Interviewer: The target is DNA polymerase subunit beta from Bacteroidales: MKTREEYIALITSHAEELQNTFGITSLRLFGSVARNQHHEGSDVDIYVEMPPKFFLVVRLKVYLEALLGCPVDIIRKHQHLNPFLLKEIEKDGIEVIANRNER

The starting nanobody, numbered sequentially along its chain, is: QVQLVESGGGLVQPGGSLRLSCAASGFTLRPGGRYGMGWFRQAPGQGLEAVAAILLSSGSTYYADSVKGRFTISRDNSKNTLYLQMNSLRAEDTAVYYCAAFIEDLGPNYRLRIYWGQGTLVTVSS

Backbone model:
């Protein structure tokens, strides 16, 4: 089982590919991994801002599952997300790839 | 329960052709979602590579650069079957090919699910 810090390190070390190939502008860990409460078999929950291209998101999920060695739940930012889910991400989320704040 | 069963793999010489099939069952189609199917492959000692995909609602397709012009993805909705026609095969196409189904729910809780077949081996060698 990987630690939270090991997951962060793996994502950080591949941040350039995540940004360039998948168009990720921000990425946060959330859920049990972010809270450091995960166990063997836990999914890694990831919230991303990226282009809304279906096959790109599918390819990202496959890429991250291979990189992290476990199931990955991807939530892509969109305007109809549950506000309680967004509050959980805001409360517990760990920003691993920072949004390039240009305004 | 979603099931995907691949067939059509085998041994073929370079320049040859194969047609892969994927029989799909157990899908629940929901309004407001996006549904697709596709093929990934894994060569020995390498990671999974997306090969081709098709969005079931619109027919939009994706092909990896390495297979464009040689591979064609298609489906037969009456048989709930996905096909991959592979022409002009090369040694580097040798891999286990996996059928996959993708369901994206753009609802309040956003959900992307991928269901995998068991794989079918394609070997391209002289």
């Amino acid at each position: 089982m990987k630690t939270r810090e090991e997951y962060i390190a793996l994502i950080t070390s591949h941040a350039e590919e995540l940004q360039n190939t998948f168009g990720i502008t921000s990425l946060r860990l959330f859920g049990s991994v972010a809270r450091n409460q995960h166990h063997e078999g836990s999914d890694v929950d990831i919230y991303v801002e990226m282009p809304p291209k279906f096959f790109l998101v599918v390819r990202l999920k496959v890429y991250l599952e291979a990189l992290l060695g476990c199931p990955v739940d991807i939530i892509r930012k969109h305007q109809h997300l549950n506000p309680f889910l967004l509050k959980e991400i805001e409360k517990d989320g760990i920003e691993v790839i920072a949004n390039r704040n240009e305004r | 329960q979603v099931q995907l069963v691949e067939s059509g793999g085998g041994l073929v010489q370079p320049g040859g052709s194969l047609r892969l099939s994927c029989a799909a069952s157990g899908f629940t189609l929901r309004p407001g979602g996006r549904y697709g199917m596709g093929w990934f492959r894994q060569a020995p000692g390498q990671g999974l590579e997306a090969v081709a995909a098709i969005l079931l609602s619109s027919g939009s397709t994706y092909y990896a650069d390495s297979v464009k012009g040689r591979f064609t993805i298609s489906r037969d909705n009456s048989k709930n079957t996905l096909y991959l026609q592979m022409n002009s095969l090369r040694a580097e196409d040798t891999a286990v090919y996996y059928c996959a189904a993708f369901i994206e729910d753009l609802g309040p809780n956003y959900r992307l699910r991928i269901y995998w077949g068991q794989g079918t081996l394609v070997t391209v060698s002289s």

Designer: All structures and binding outcomes here are computed, not measured.

Interviewer: The binder's Gly36, in CDR1, only grazes target Phe54. Does Gly36Val compromise binding?

Designer: Yes, predicted binding is weaker, so the start remains the working design. Valine rests against target Phe54 and Phe55, but the nanobody shifts and its Tyr110 loses target Ile75. There is probably little room for a side chain.

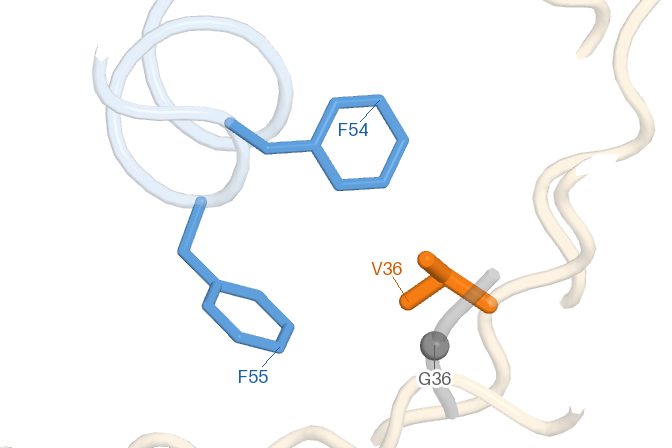
Gly36Val beside target Phe54 and Phe55, with the old residue gray, the new one orange and the target's residues blue. These views use one predicted model apiece and draw its polar contacts as dashes; some don't hold up in repeat predictions, and the text doesn't count them.

Interviewer: Neighbouring Tyr35 also just brushes target Phe54. True or false: the Tyr35Met variant binds less tightly.

Designer: False; modelled binding is roughly equal, and tyrosine stays. Methionine makes the same marginal contact, suggesting the ring adds little.

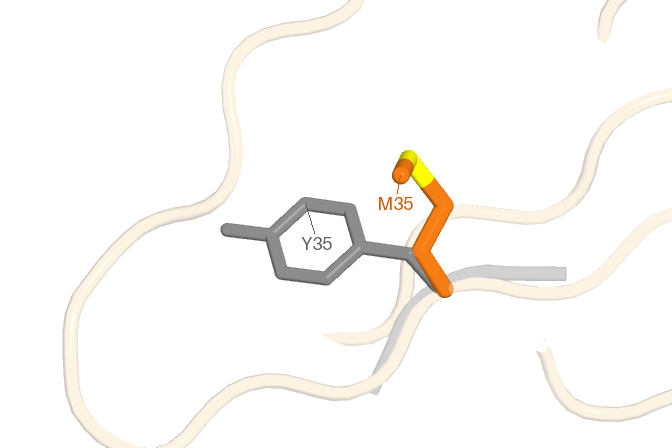
Tyr35Met, with no target residue close enough to draw.

Interviewer: In CDR3, Asn109 hydrogen-bonds to target Asn82. How would you categorise Asn109Met?

Designer: As affinity-enhancing in the prediction, so it joins the working design. Methionine trades the hydrogen bond for packing against target Asn82 and Leu85. Reaching the leucine may help, though other chemistry might serve too.

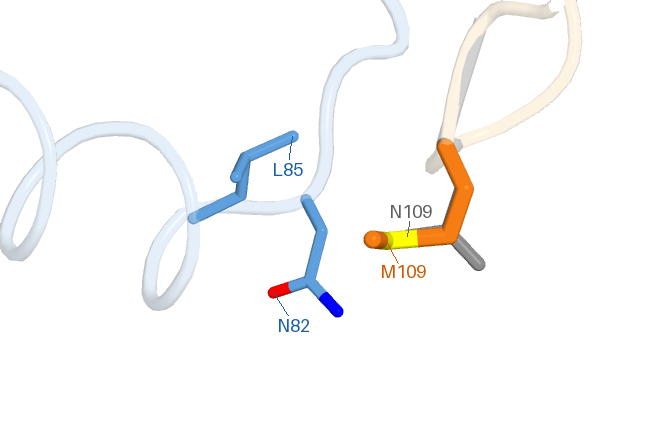
Asn109Met with target Asn82 and Leu85.

Interviewer: What would you expect from Tyr35Ala with Gly36Ser, where both original residues skim target Phe54?

Designer: Probably much weaker binding, so neither is kept. No reliable bound arrangement emerges. Losing glycine may crowd the site and losing tyrosine may unsettle the loop, but their effects cannot be separated.

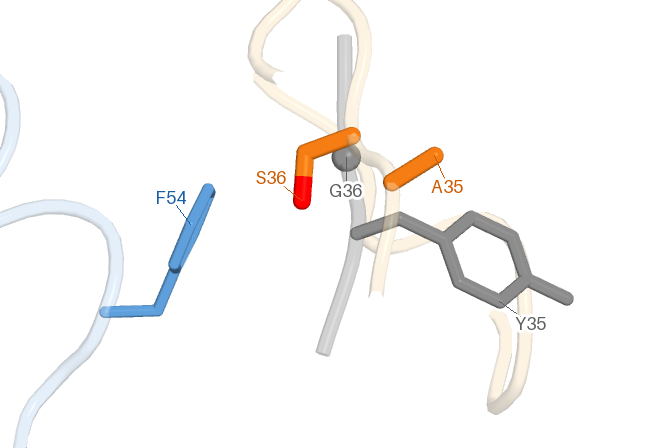
Tyr35Ala and Gly36Ser with target Phe54.

Interviewer: Ile114 in CDR3 lies against Val58 and Lys61 on the target's helix. Does Ile114Arg compromise binding?

Designer: Yes, the predicted loss is large, and isoleucine stays. Arginine forms a salt bridge with target Glu65 but loses Val58. That bridge apparently cannot repay lost hydrophobic packing and a positive charge beside Lys61.

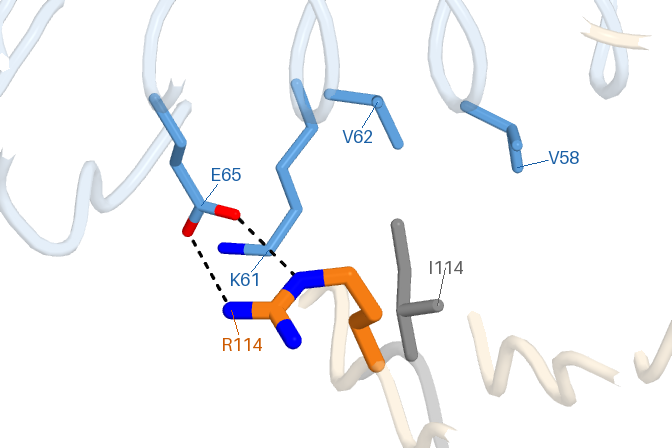
Ile114Arg with target Val58, Lys61, Val62 and Glu65.

Interviewer: The binder's Gly33 in CDR1 and Ile54 in CDR2 make no consistent target contact. True or false: Gly33Tyr with Ile54Trp binds less tightly.

Designer: False; it is predicted to bind more tightly, and both substitutions carry forward. Neither new residue steadily touches the target, so contacts don't explain the gain, and neither alone can take credit.

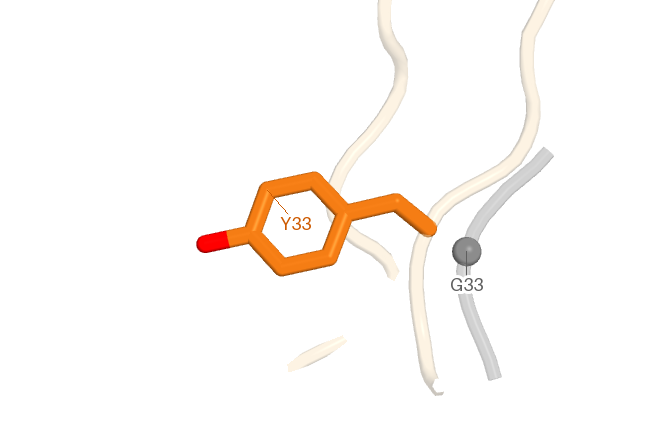
Gly33Tyr, with no target residue near enough to show.

Interviewer: In CDR3, Ile103 grazes target Phe54, while Leu112 nestles against target Val57, Val58 and Lys61. Categorise Ile103Tyr with Leu112Asp.

Designer: Strongly affinity-reducing, as modelled, and both are dropped. The complex has no dependable placement. Putting a carboxylate against two valines is a plausible cause, though the tyrosine may contribute.

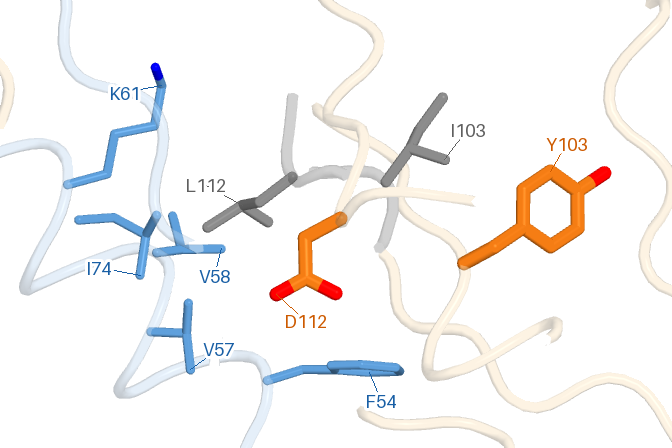
Ile103Tyr and Leu112Asp with target Phe54, Val57, Val58 and Lys61.

Interviewer: Tyr110 in CDR3 spans target Ile74, Ile75, Arg76 and His78. What should Tyr110Gln do to binding?

Designer: The prediction is that it weakens it, so tyrosine remains. Glutamine touches and hydrogen-bonds to His78 but gives up the target's strand, and binder Gly107 loses its backbone bond to His78. The ring's breadth seems important.

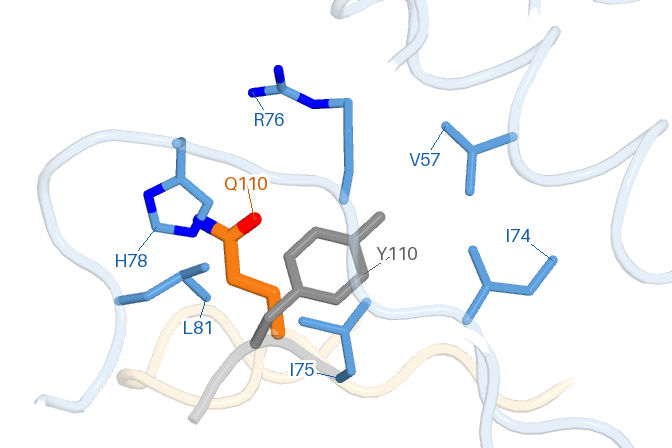
Tyr110Gln with target Ile74, Ile75, Arg76 and His78.

Interviewer: Ala53 in CDR2 touches target Phe55. Does Ala53Leu compromise binding?

Designer: No, its computed binding matches the working design, which keeps alanine. Leucine also reaches target Arg59, but the binder's Phe40, Ala50 and Phe102 lose Phe55. Gains and losses around the interface may cancel.

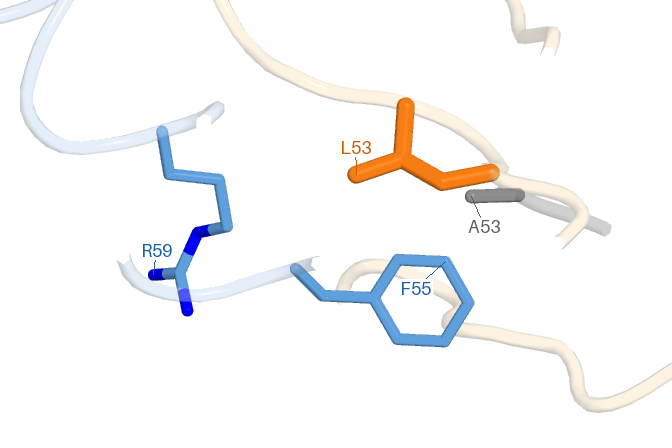
Ala53Leu with target Phe55 and Arg59.

Interviewer: In CDR3, Glu104 leans on target Phe54, and Leu106 skims target Arg76 and His78. True or false: Glu104Arg with Leu106Tyr binds less tightly.

Designer: False; predicted binding is about equal, and neither is adopted. Arginine still meets Phe54, tyrosine finds no lasting contact, and backbone hydrogen bonds to target His78 and Asn82 disappear. New packing of binder Leu112 against Phe54 might partly compensate.

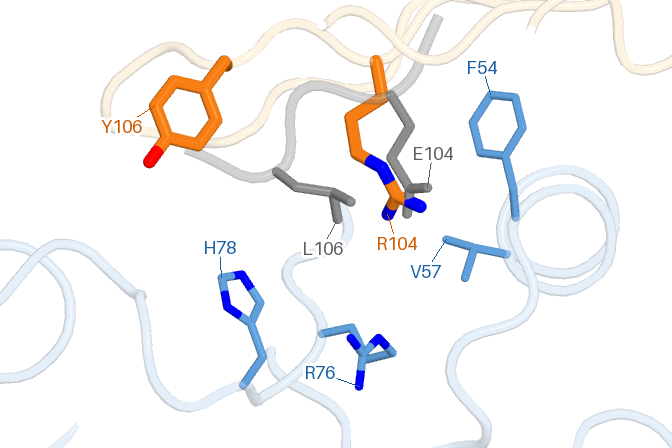
Glu104Arg and Leu106Tyr with target Phe54, Arg76 and His78.

Interviewer: The binder's Leu55, in CDR2, currently contacts target Phe55. Which category fits Leu55Gln?

Designer: Affinity-enhancing, by prediction, and it enters the working design. Glutamine lies against both target Phe54 and Phe55, although binder Phe40, Ala50 and Phe102 lose the latter. A polar tip may suit a partly exposed spot beside those rings.

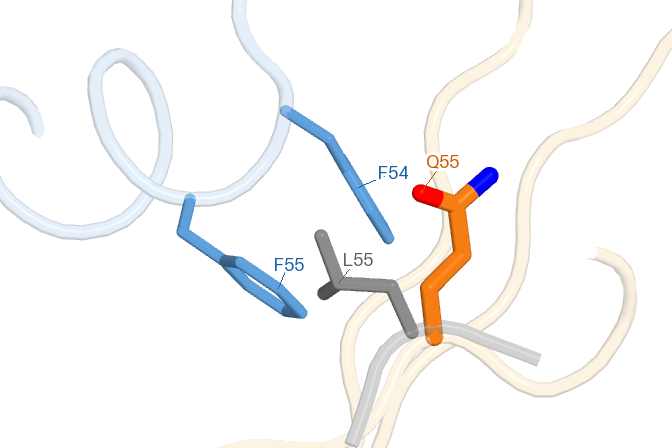
Leu55Gln with target Phe54 and Phe55.

Interviewer: Binder Ala53 still touches target Phe55. What do you expect from Ala53Ile?

Designer: Weaker predicted binding, so alanine stays. Isoleucine meets the same ring, leaving no obvious explanation in the contacts. Since leucine is tolerated in an earlier round, branching close to the backbone may be the difficulty.

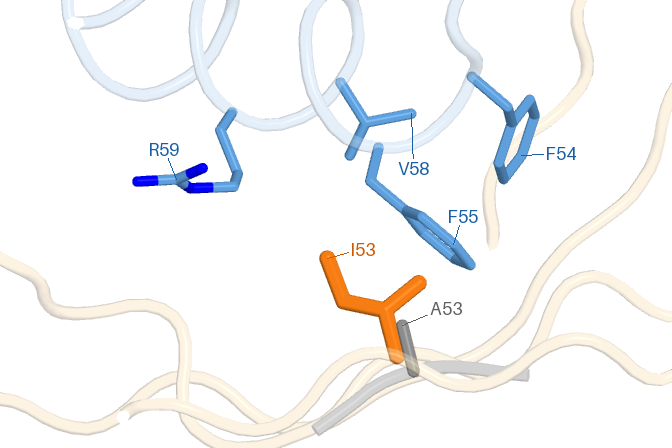
Ala53Ile with target Phe54, Phe55, Val58 and Arg59.

Interviewer: Binder Gln55 rests on target Phe54 and Phe55. Does Gln55Asp compromise binding?

Designer: No, modelled binding is about the same, and glutamine is retained. Aspartate touches both rings too, consistent with a position that accommodates polar groups.

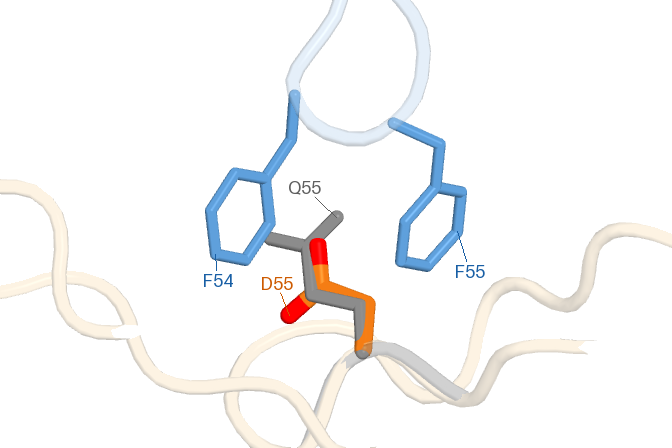
Gln55Asp with target Phe54 and Phe55.

Interviewer: Binder Met109 sits against target Asn82 and Leu85. True or false: Met109Asp binds less tightly.

Designer: False; computed binding is roughly equal, and methionine stays. Aspartate loses Leu85 but hydrogen-bonds to Asn82, so either interaction seems workable. The original asparagine also bonds to Asn82, and the contacts don't explain its poorer showing.

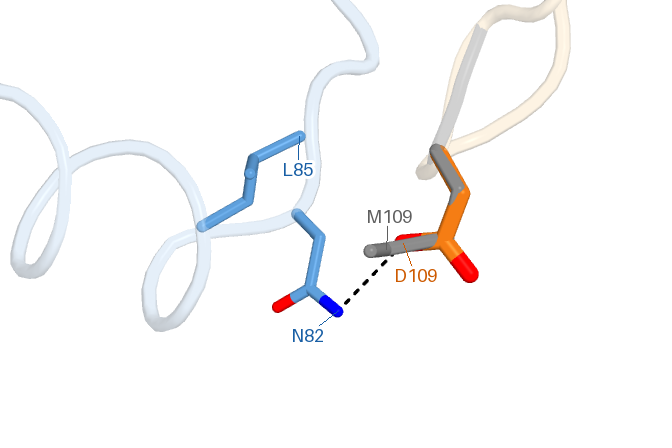
Met109Asp with target Asn82 and Leu85.

Interviewer: Arg34 in CDR1 contacts target Phe54, near the similarly charged target Arg76. Binder Leu112 covers target Val57, Val58 and Lys61. Categorise Arg34Asn with Leu112Tyr.

Designer: Sharply affinity-reducing in the prediction; both are discarded. Asparagine keeps Phe54, while tyrosine meets Phe54 and Val57 but loses Val58 and Lys61. The bigger ring may fit the helix poorly, but this round isolates neither substitution.

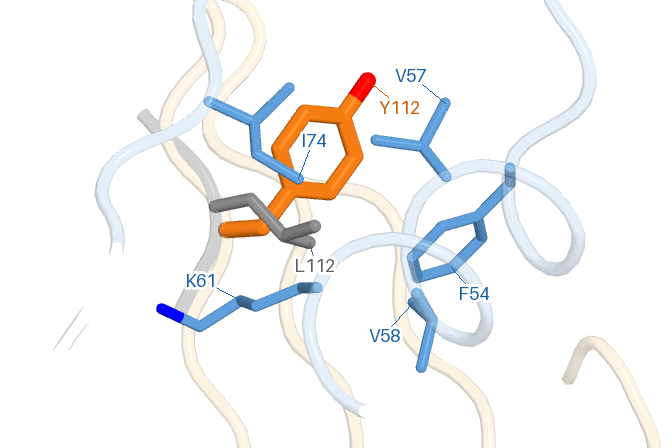
Leu112Tyr with target Phe54, Val57, Val58 and Lys61.

Interviewer: Binder Gly36 hardly reaches target Phe54. What would you expect Gly36Phe to do?

Designer: I would expect it to weaken binding greatly, so glycine remains. The new ring meets Phe54, but binder Arg34 loses that contact and binder Phe40 loses target Val62. As with valine, added bulk appears to displace other contacts.

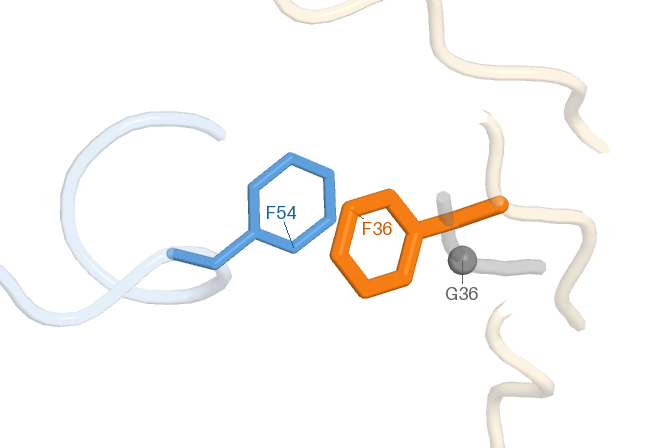
Gly36Phe with target Phe54.

Interviewer: Binder Arg34 lies on target Phe54, close to target Arg76. Does Arg34Pro compromise binding?

Designer: Yes, severely, as modelled, and arginine stays. Proline retains Phe54 and removes the like-charge pairing, but CDR3 loses its backbone hydrogen bonds to target His78 and Asn82. Arginine may help position the loops in a way that proline, and perhaps asparagine, cannot.

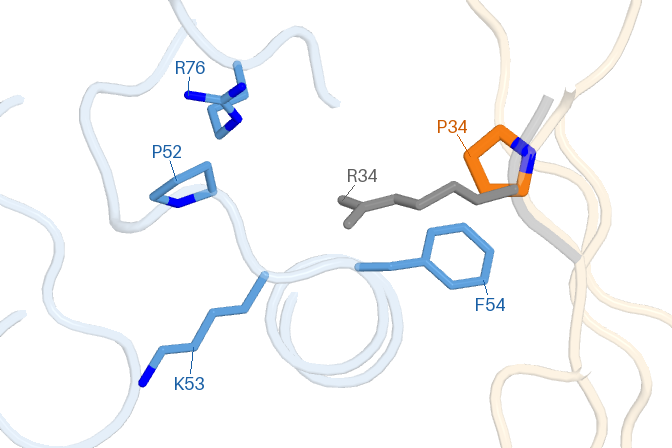
Arg34Pro with target Pro52, Lys53, Phe54 and Arg76.

Interviewer: Which design is best overall?

Designer: The one carrying Gly33Tyr, Ile54Trp, Leu55Gln and Asn109Met. Its predicted binding is far better than the start's, with a confidently modelled interface. Its sequence is: QVQLVESGGGLVQPGGSLRLSCAASGFTLRPGYRYGMGWFRQAPGQGLEAVAAWQLSSGSTYYADSVKGRFTISRDNSKNTLYLQMNSLRAEDTAVYYCAAFIEDLGPMYRLRIYWGQGTLVTVSS

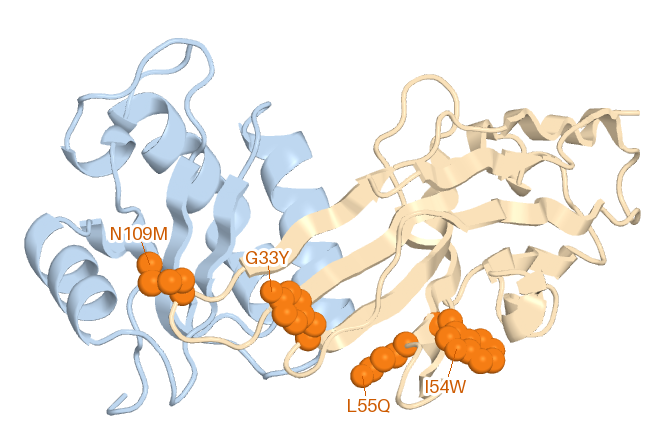
The final complex, with the target pale blue, the binder pale orange and side chains that differ from the start as orange spheres.

Interviewer: What does this target want from a binder?

Designer: The predictions favor hydrophobic cover for the target's helix from Phe54 to Val62, supplied by binder Leu112 and Ile114 alongside Phe102, Tyr62 and framework residues. They favor a broad aromatic at binder position 110 across the target's strand, with CDR3 backbone bonds to target His78 and Asn82.

Elsewhere on the binder, they favor arginine at 34, glycine at 36, alanine or leucine at 53, glutamine or aspartate at 55, methionine or aspartate at 109, and Tyr33 with Trp54 as a pair. They argue against proline at 34, bulk at 36, isoleucine at 53, and replacing hydrophobic packing with charge at 114 or, less certainly, 112.